# Editing a minibinder against a YadA C-terminal domain

One phenylalanine stands out among the mostly small or aliphatic residues at this site on a YadA C-terminal domain-containing protein from Haemophilus influenzae. The site lies largely on beta strands, and the binder was a 65-residue design with three helices. All structures here were predictions, and every statement about binding was inferred from them rather than measured.

Target: MNGNNGSNGLSANETDLTRAAIKGLNQATGEINRQIRKTTRESRAGIAAAMAMGQIYPVQGKRFTVGAAAGTYRGQSAVAVGVRYTPKPNVVISLSGSADTNNGVGAATGVSVGF

Starting design: EEEDVPEEDLEMMLRFFRALQKRVAEERKKGKSPREIAKLIEEIAAEAGSKSFEDLFEVLGFEEE

Computed backbone of the complex, before any changes:
């Protein structure tokens, strides 16, 4: 029993453990790279959505404006829709929503005051 | 003292927004791209822009339960 798997296979076990460890690192590196690419796409899609939201303007002289826009950024795209509400000539209240090419959705609201 | 916005107008704003979101979701399920959806909504809104808000709701596909 002495030195069975421990002794006779010590160098072979060390080589097998080293190969398994290298394989595990390669698999973990592959997963990390896939997550980086996924996060990169999601971030770019979110940027496209935000860009699209910024292209919906209140129409002068109208109390309500509805609009839509599309945005694209580094290979990702999004559509935005929104309502702009002008309760006073110098005040705009905005509400926006977005949907992008990576199944992301977003929302934003804002108030602008002119003078 | 700056929030003198009629509740009725806020409700209308939310109704418009929900109708827009619903239409976007529907067109996405049909496989439309973001650009196609934006153009469709812009065309629908321009067509309805000389009409009442109720007509705009109907054109955007907002349905009253």
């Amino acid at each position: 029993m002495n030195g069975n798997n421990g002794s006779n296979g010590l160098s072979a076990n060390e080589t097998d453990l080293t190969r398994a460890a290298i394989k595990g690192l390669n698999q973990a590196t592959g997963e990390i790279n896939r997550q980086i690419r996924k996060t990169t796409r999601e971030s770019r899609a979110g940027i496209a959505a935000a860009m699209a939201m910024g292209q919906i303007y209140p129409v002068q002289g109208k109390r309500f404006t509805v609009g839509a826009a599309a945005g694209t950024y580094r290979g990702q795209s999004a559509v935005a829709v929104g309502v702009r509400y002008t309760p006073k000539p110098n005040v705009v209240i905005s509400l926006s929503g977005s949907a992008d090419t990576n199944n992301g959705v977003g929302a934003a609201t804002g108030v602008s005051v002119g003078f | 003292e700056e929030e003198d916005v009629p509740e009725e107008d806020l409700e209308m704003m939310l109704r418009f927004f929900r109708a827009l979101q619903k239409r976007v979701a529907e067109e996405r399920k049909k496989g439309k791209s973001p650009r196609e959806i934006a153009k469709l909504i812009e065309e629908i809104a321009a067509e309805a822009g000389s009409k009442s808000f109720e007509d705009l709701f109907e054109v955007l596909g907002f349905e009253e339960e």

That phenylalanine is the target's F64, which was touched by the binder's D9, M12, F16 and F53. Binder helix 1 ran across the strands, while helix 2 rested on the target's A68 to A70 and S77 to V79. Throughout, residues numbered 63 or higher are the target's, and lower numbers are the binder's. Each mutant was built on the running best and compared with it.

## D9R+L14V+F17H

D9R+L14V+F17H was expected to reduce affinity sharply, and no reliable pose emerged. D9 had formed a salt bridge with target R63 and a hydrogen bond with Y85, F17 had covered L95, S96 and G97, and L14 had only grazed L95. Charge repulsion from R9 and the more polar histidine were both plausible causes.

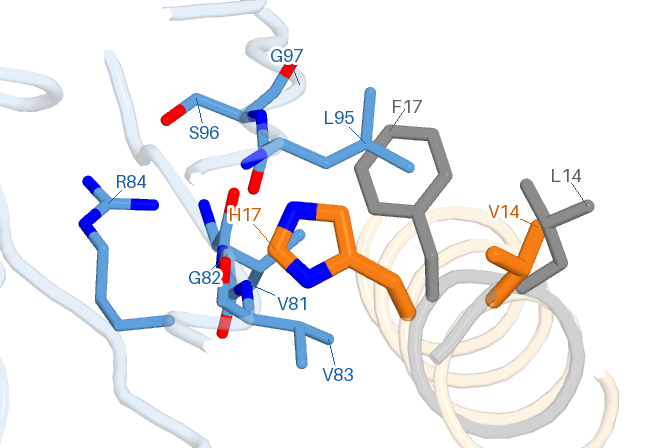
F17H and L14V laid onto the earlier pose near target V83 and L95 to G97, with old side chains gray, new ones orange and target residues blue. Dashes in these pictures mark polar contacts in a single prediction; some don't hold up in repeat predictions, and the text doesn't count them.

## E3P+F16L+Q21M

E3P+F16L+Q21M was expected to enhance affinity and became the running best. In helix 1, L16 traded F64 for V83 while keeping V66. M21 packed against V81 and G97, where glutamine had only brushed V81, and I41 also reached V81. Better nonpolar coverage of these valines probably helped, though no edit was isolated. Loop position 3 stayed clear of the target.

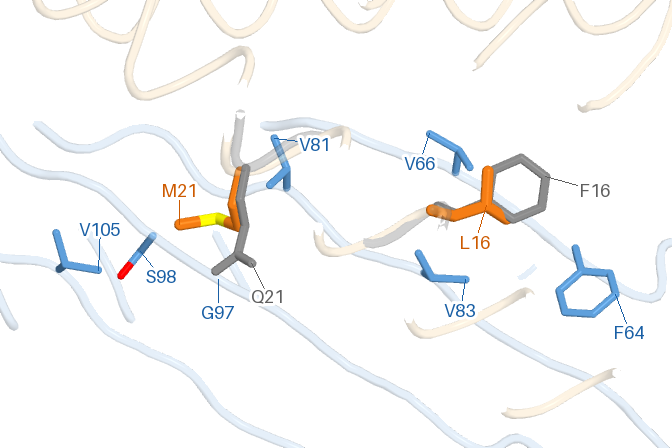
F16L and Q21M near target F64, V66, V81, V83 and G97.

## L16R+F17H

A large drop in affinity was predicted for L16R+F17H, which had no dependable pose. The edits put a charge where L16 had met V66 and V83, and a polar ring where F17 had met L95. Burying either on this greasy surface was probably costly.

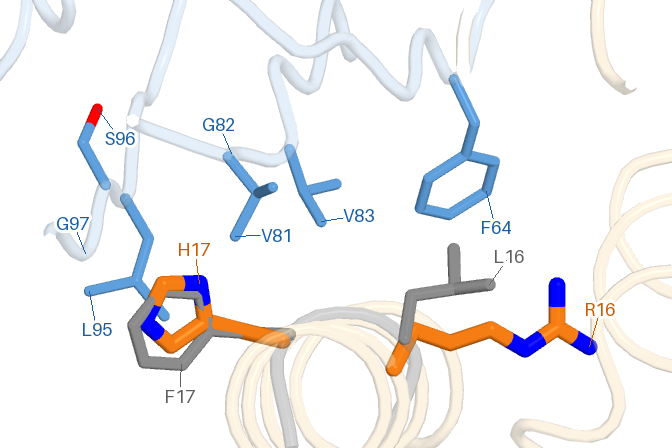
F17H and L16R with target F64, V83 and L95 to G97.

## D9N+F17G+I41V

D9N+F17G+I41V was also expected to reduce affinity greatly, leaving the pose uncertain. Asparagine removed the charge that had paired with R63, glycine removed the ring over L95 to G97, and valine shortened the helix 2 side chain that had touched A68 and V81. Their contributions could not be separated.

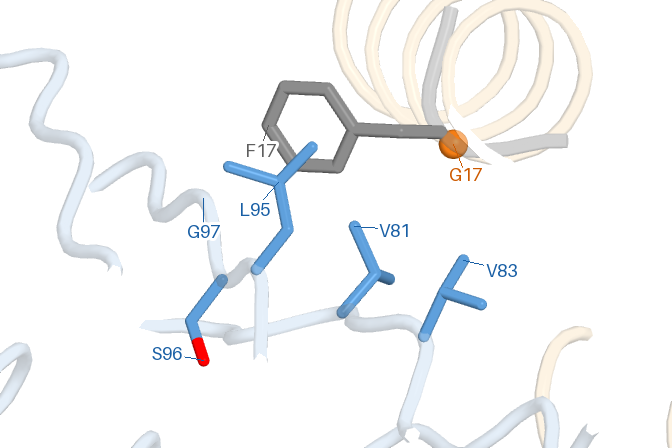
F17G laid onto the earlier pose beside target L95, S96 and G97.

## L16M+A38G

With L16M+A38G, expected affinity fell. M16 kept V83 but exchanged V66 for F64. In helix 2, A38 had packed against A68 and A69, whereas glycine just skimmed A68 and V79. The lost methyl group, glycine's poor helix propensity or the shift at position 16 could have been responsible.

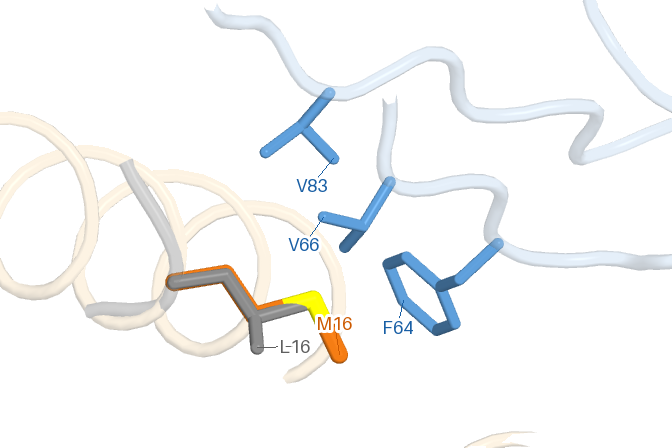
L16M beside target F64, V66 and V83.

## L16P+F17A

L16P+F17A was expected to weaken binding severely and yielded no trustworthy pose. Proline probably distorted helix 1 where it had faced V66 and V83, and alanine offered little to replace the ring over L95 to G97.

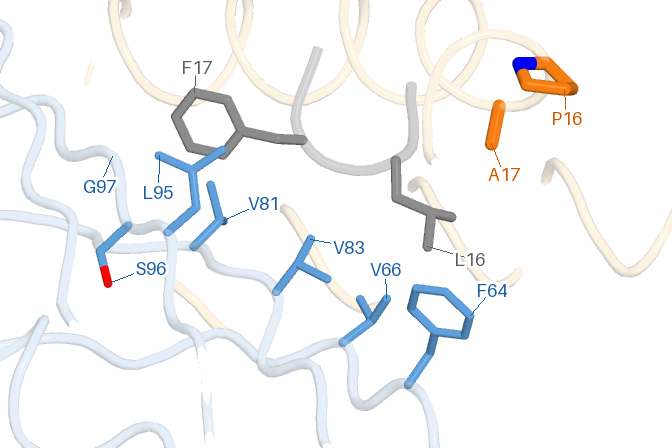
F17A and L16P laid onto the earlier pose near target V66, V83 and L95 to G97.

## F17Y+I41L

F17Y+I41L left expected affinity about the same and was not kept. Tyrosine preserved the contacts with L95, S96 and G97, suggesting that the patch could accommodate an added hydroxyl. L41 kept A68 but lost V81, while M13 shifted from L95 to F64.

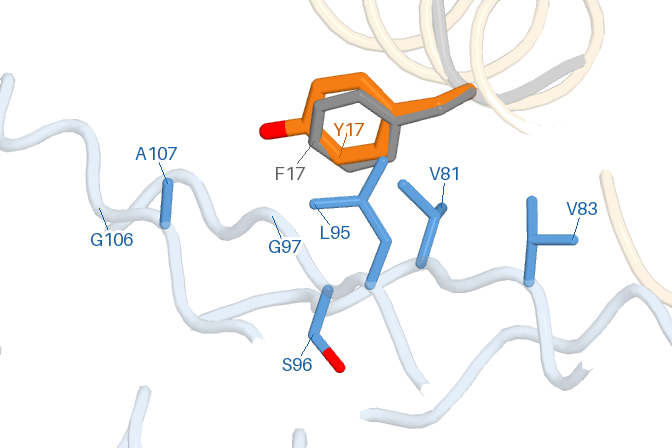
F17Y against target L95, S96 and G97.

## A25L+E42R

A25L+E42R was expected to enhance affinity, so both edits were carried forward. L25 lightly touched A99 and V105, which alanine had not reached, and R42 packed against A68 as glutamate had. R28, in helix 1, gained a hydrogen bond to the G104 backbone. That bond may have helped, but neither edit could be credited alone.

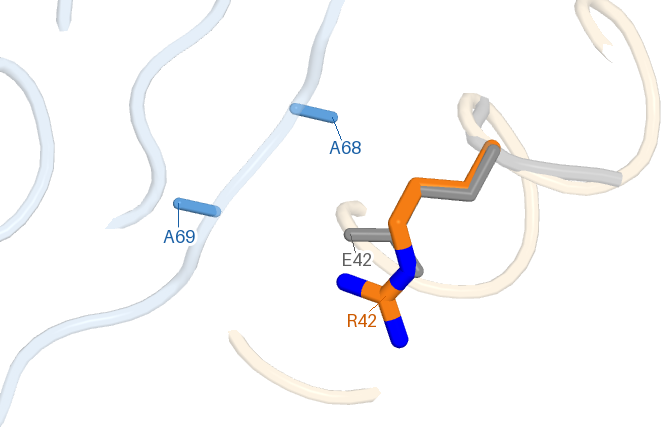
E42R beside target A68 and A69.

## P34I

P34I alone was expected to reduce affinity substantially. Proline, early in helix 2, had nestled against S77, A78, V79 and T101. Isoleucine kept those contacts and extended to A99 and D100. R28 gained a hydrogen bond to N103 but lost its packing on A99 and N103 and its bond to G104. The bulkier residue seemed to crowd R28's niche.

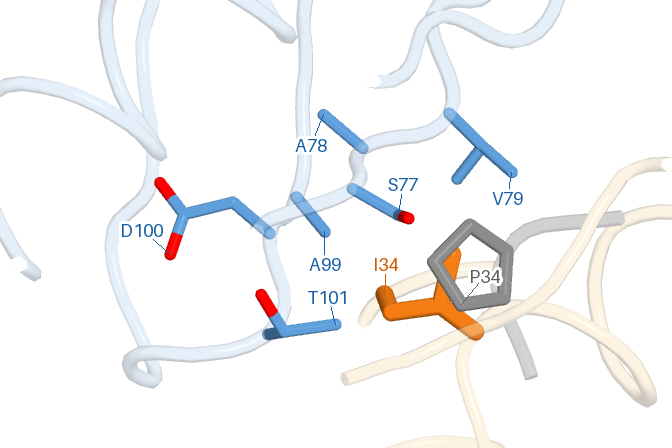
P34I among target S77 to V79 and A99 to T101.

## V5T

No appreciable change in affinity was predicted for V5T, and it was set aside. Valine in the N-terminal loop had touched Y85 and P87, while threonine made no lasting contact. L10 picked up Y85, perhaps compensating.

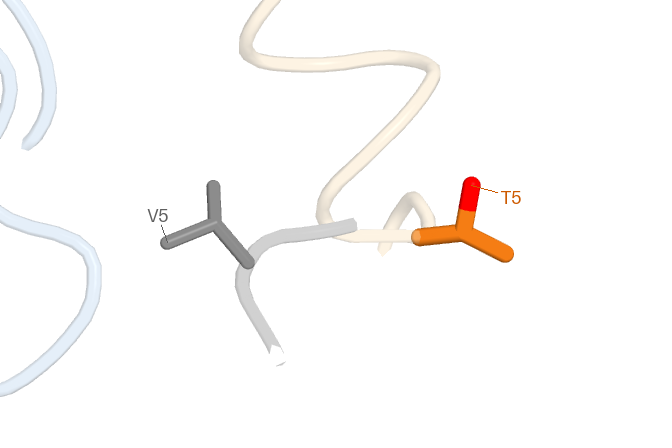
V5T with the old binder laid onto the new pose and no target residue close enough to draw.

## V59A

V59A was expected to enhance affinity and joined the running best. Neither residue at this helix 3 position made sustained contact with the target, so the contacts did not explain the gain.

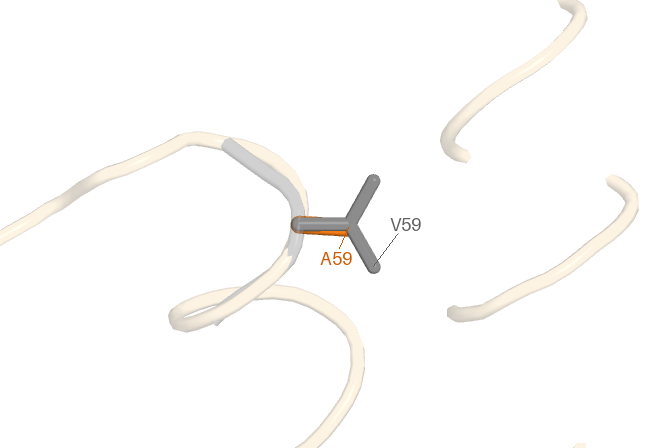
V59A, with no target residue near enough to draw.

## A45I

Expected affinity held roughly steady with A45I, which was not adopted. The larger helix 2 residue added G67 to its V66 contact. However, I41 lost V81, A38 moved from A68 to A70, and M13 exchanged F64 for S94 and L95. The packing seemed to be redistributed without net benefit.

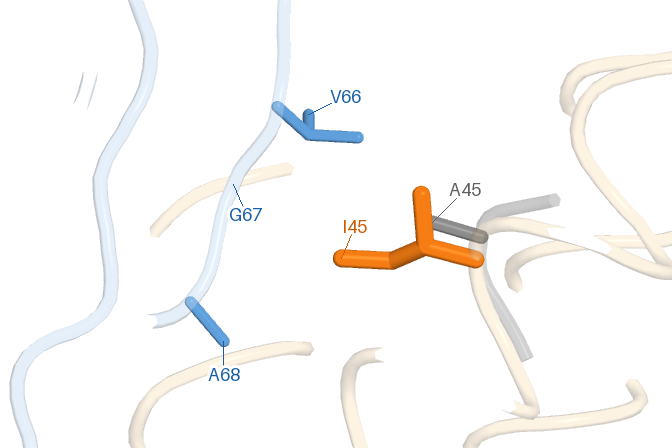
A45I beside target V66, G67 and A68.

## L16F+L20W+F53V

For L16F+L20W+F53V, the prediction was a steep loss of affinity. F16 and W20 reached only the valines that the leucines had already covered. In helix 3, V53 lost the contact with F64. M13 also left F64, and R28 lost N103 and G104. Extra bulk in helix 1 and poorer coverage of F64 were both possible causes.

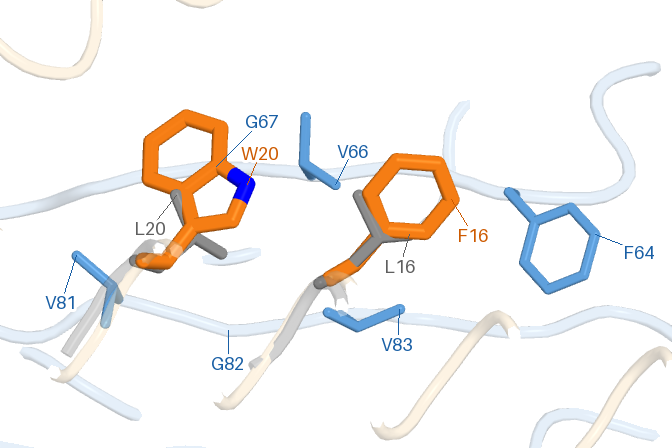
L20W and L16F near target F64, V66, V81 and V83.

## D4P+L20M+A45I

D4P+L20M+A45I was expected to leave affinity essentially unchanged and was dropped. P4 gave up a faint loop contact with P87. M20 added G82 to V66 and V81, and I45 again added G67. Possibly offsetting this, A38 lost A68, and R42 lost a hydrogen bond that it made to the A68 backbone in the running best.

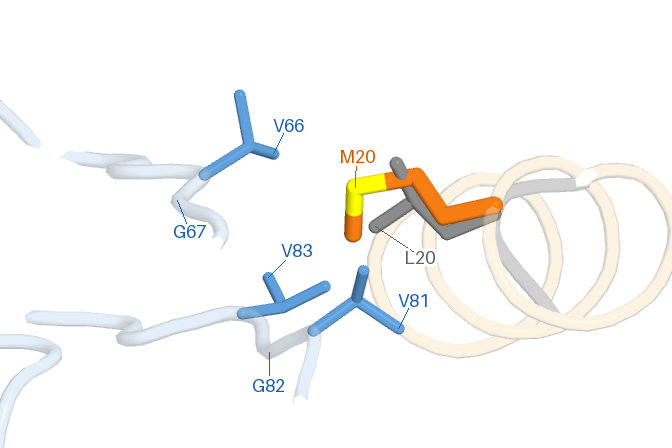
L20M near target V66, V81 and G82.

## F17M

F17M made little difference to expected affinity, so phenylalanine stayed. Methionine kept L95 and S96 and swapped G97 for G82 and V83, while M13 gained L95. This suggested that a sizeable hydrophobic side chain sufficed here, even without a ring.

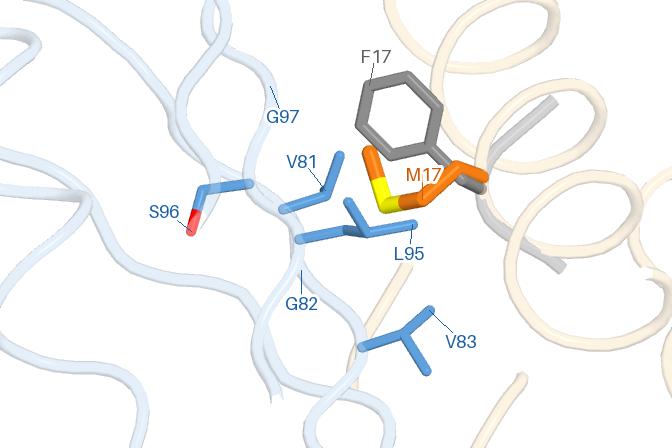
F17M among target G82, V83 and L95 to G97.

## P34W+R35F

P34W+R35F was expected to reduce affinity heavily. Like isoleucine, W34 spread onto A99 and D100, and F35 packed against A70, which arginine had scarcely touched. R28 lost N103 and its hydrogen bonds to the D100 and G104 backbones. The resemblance to P34I pointed to crowding at position 34, although R35F was never tested alone.

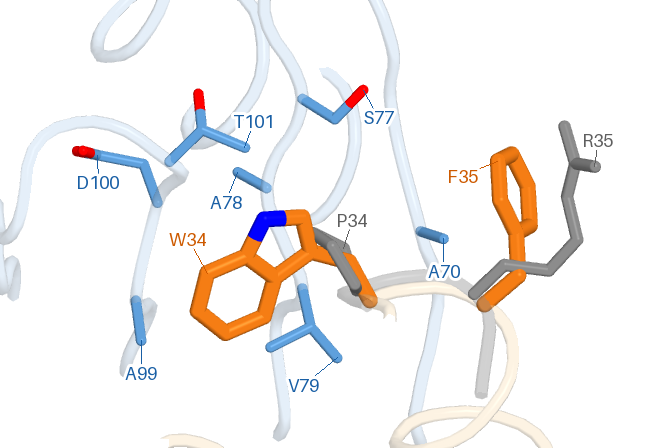
P34W and R35F near target A70, S77 to V79 and A99 to T101.

## L25F+A38K+L56I

Lower affinity was expected from L25F+A38K+L56I. F25 packed on V105, which leucine had only brushed, K38 added A70 to A68 and A69, and I56 lost a marginal contact with V66. D4 gained a salt bridge to K88, but R28 lost N103 and R42 lost its bond to A68. A long, charged residue may have suited the alanine patch poorly, though the edits were not separated.

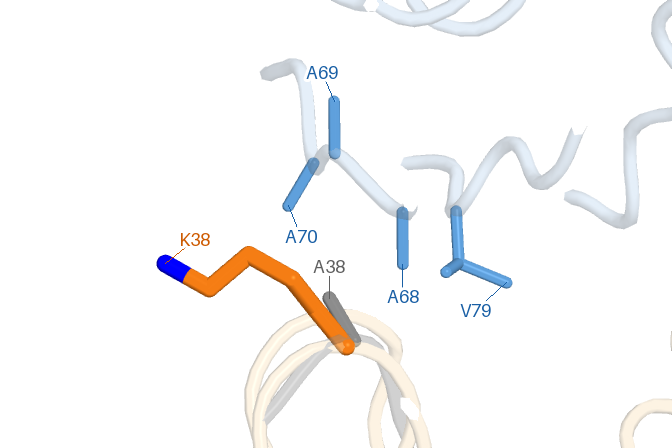
A38K against target A68, A69, A70 and V79.

## What this target wants from a binder

The best design overall carried E3P+F16L+Q21M+A25L+E42R+V59A. It had a confidently modelled interface and was expected to bind far more strongly than the starting design.

Final design: EEPDVPEEDLEMMLRLFRALMKRVLEERKKGKSPREIAKLIREIAAEAGSKSFEDLFEALGFEEE

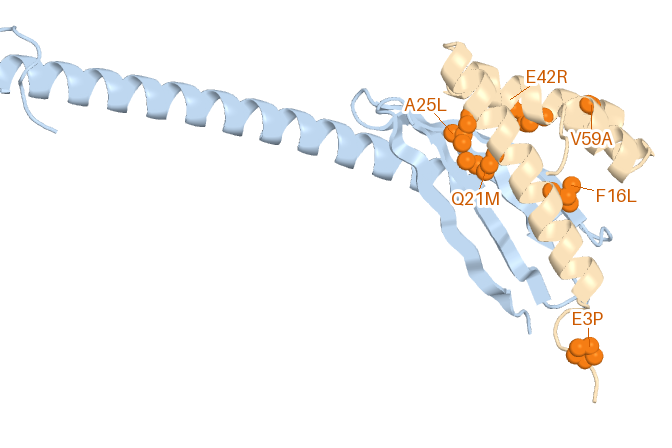
The final complex, with the target pale blue, the binder pale orange and side chains that differ from the start as orange spheres.

The predictions favored a hydrophobic face on binder helix 1. L16, L20, M21 and V24 covered the target's V66, V81 and V83, while M12, M13 and helix 3's F53 surrounded F64. Position 17, over L95 to G97, accepted phenylalanine, tyrosine or methionine. Helix 2 fared best with compact P34 and A38 against the small target residues, and with I41 reaching A68 and V81.

Polar contacts framed this core. D9 paired with target R63 and Y85, R28 bonded to the D100 and G104 backbones, and R42 bonded to the A68 backbone.

The clearest thing to avoid was bulk at position 34, which added contacts yet lowered predicted affinity, apparently by displacing R28. On the evidence of combined edits only, the predictions also disfavored histidine, alanine or glycine at 17, arginine or proline at 16, losing the acid at 9, glycine or lysine at 38, and large aromatics at 16 and 20 alongside a smaller residue at 53.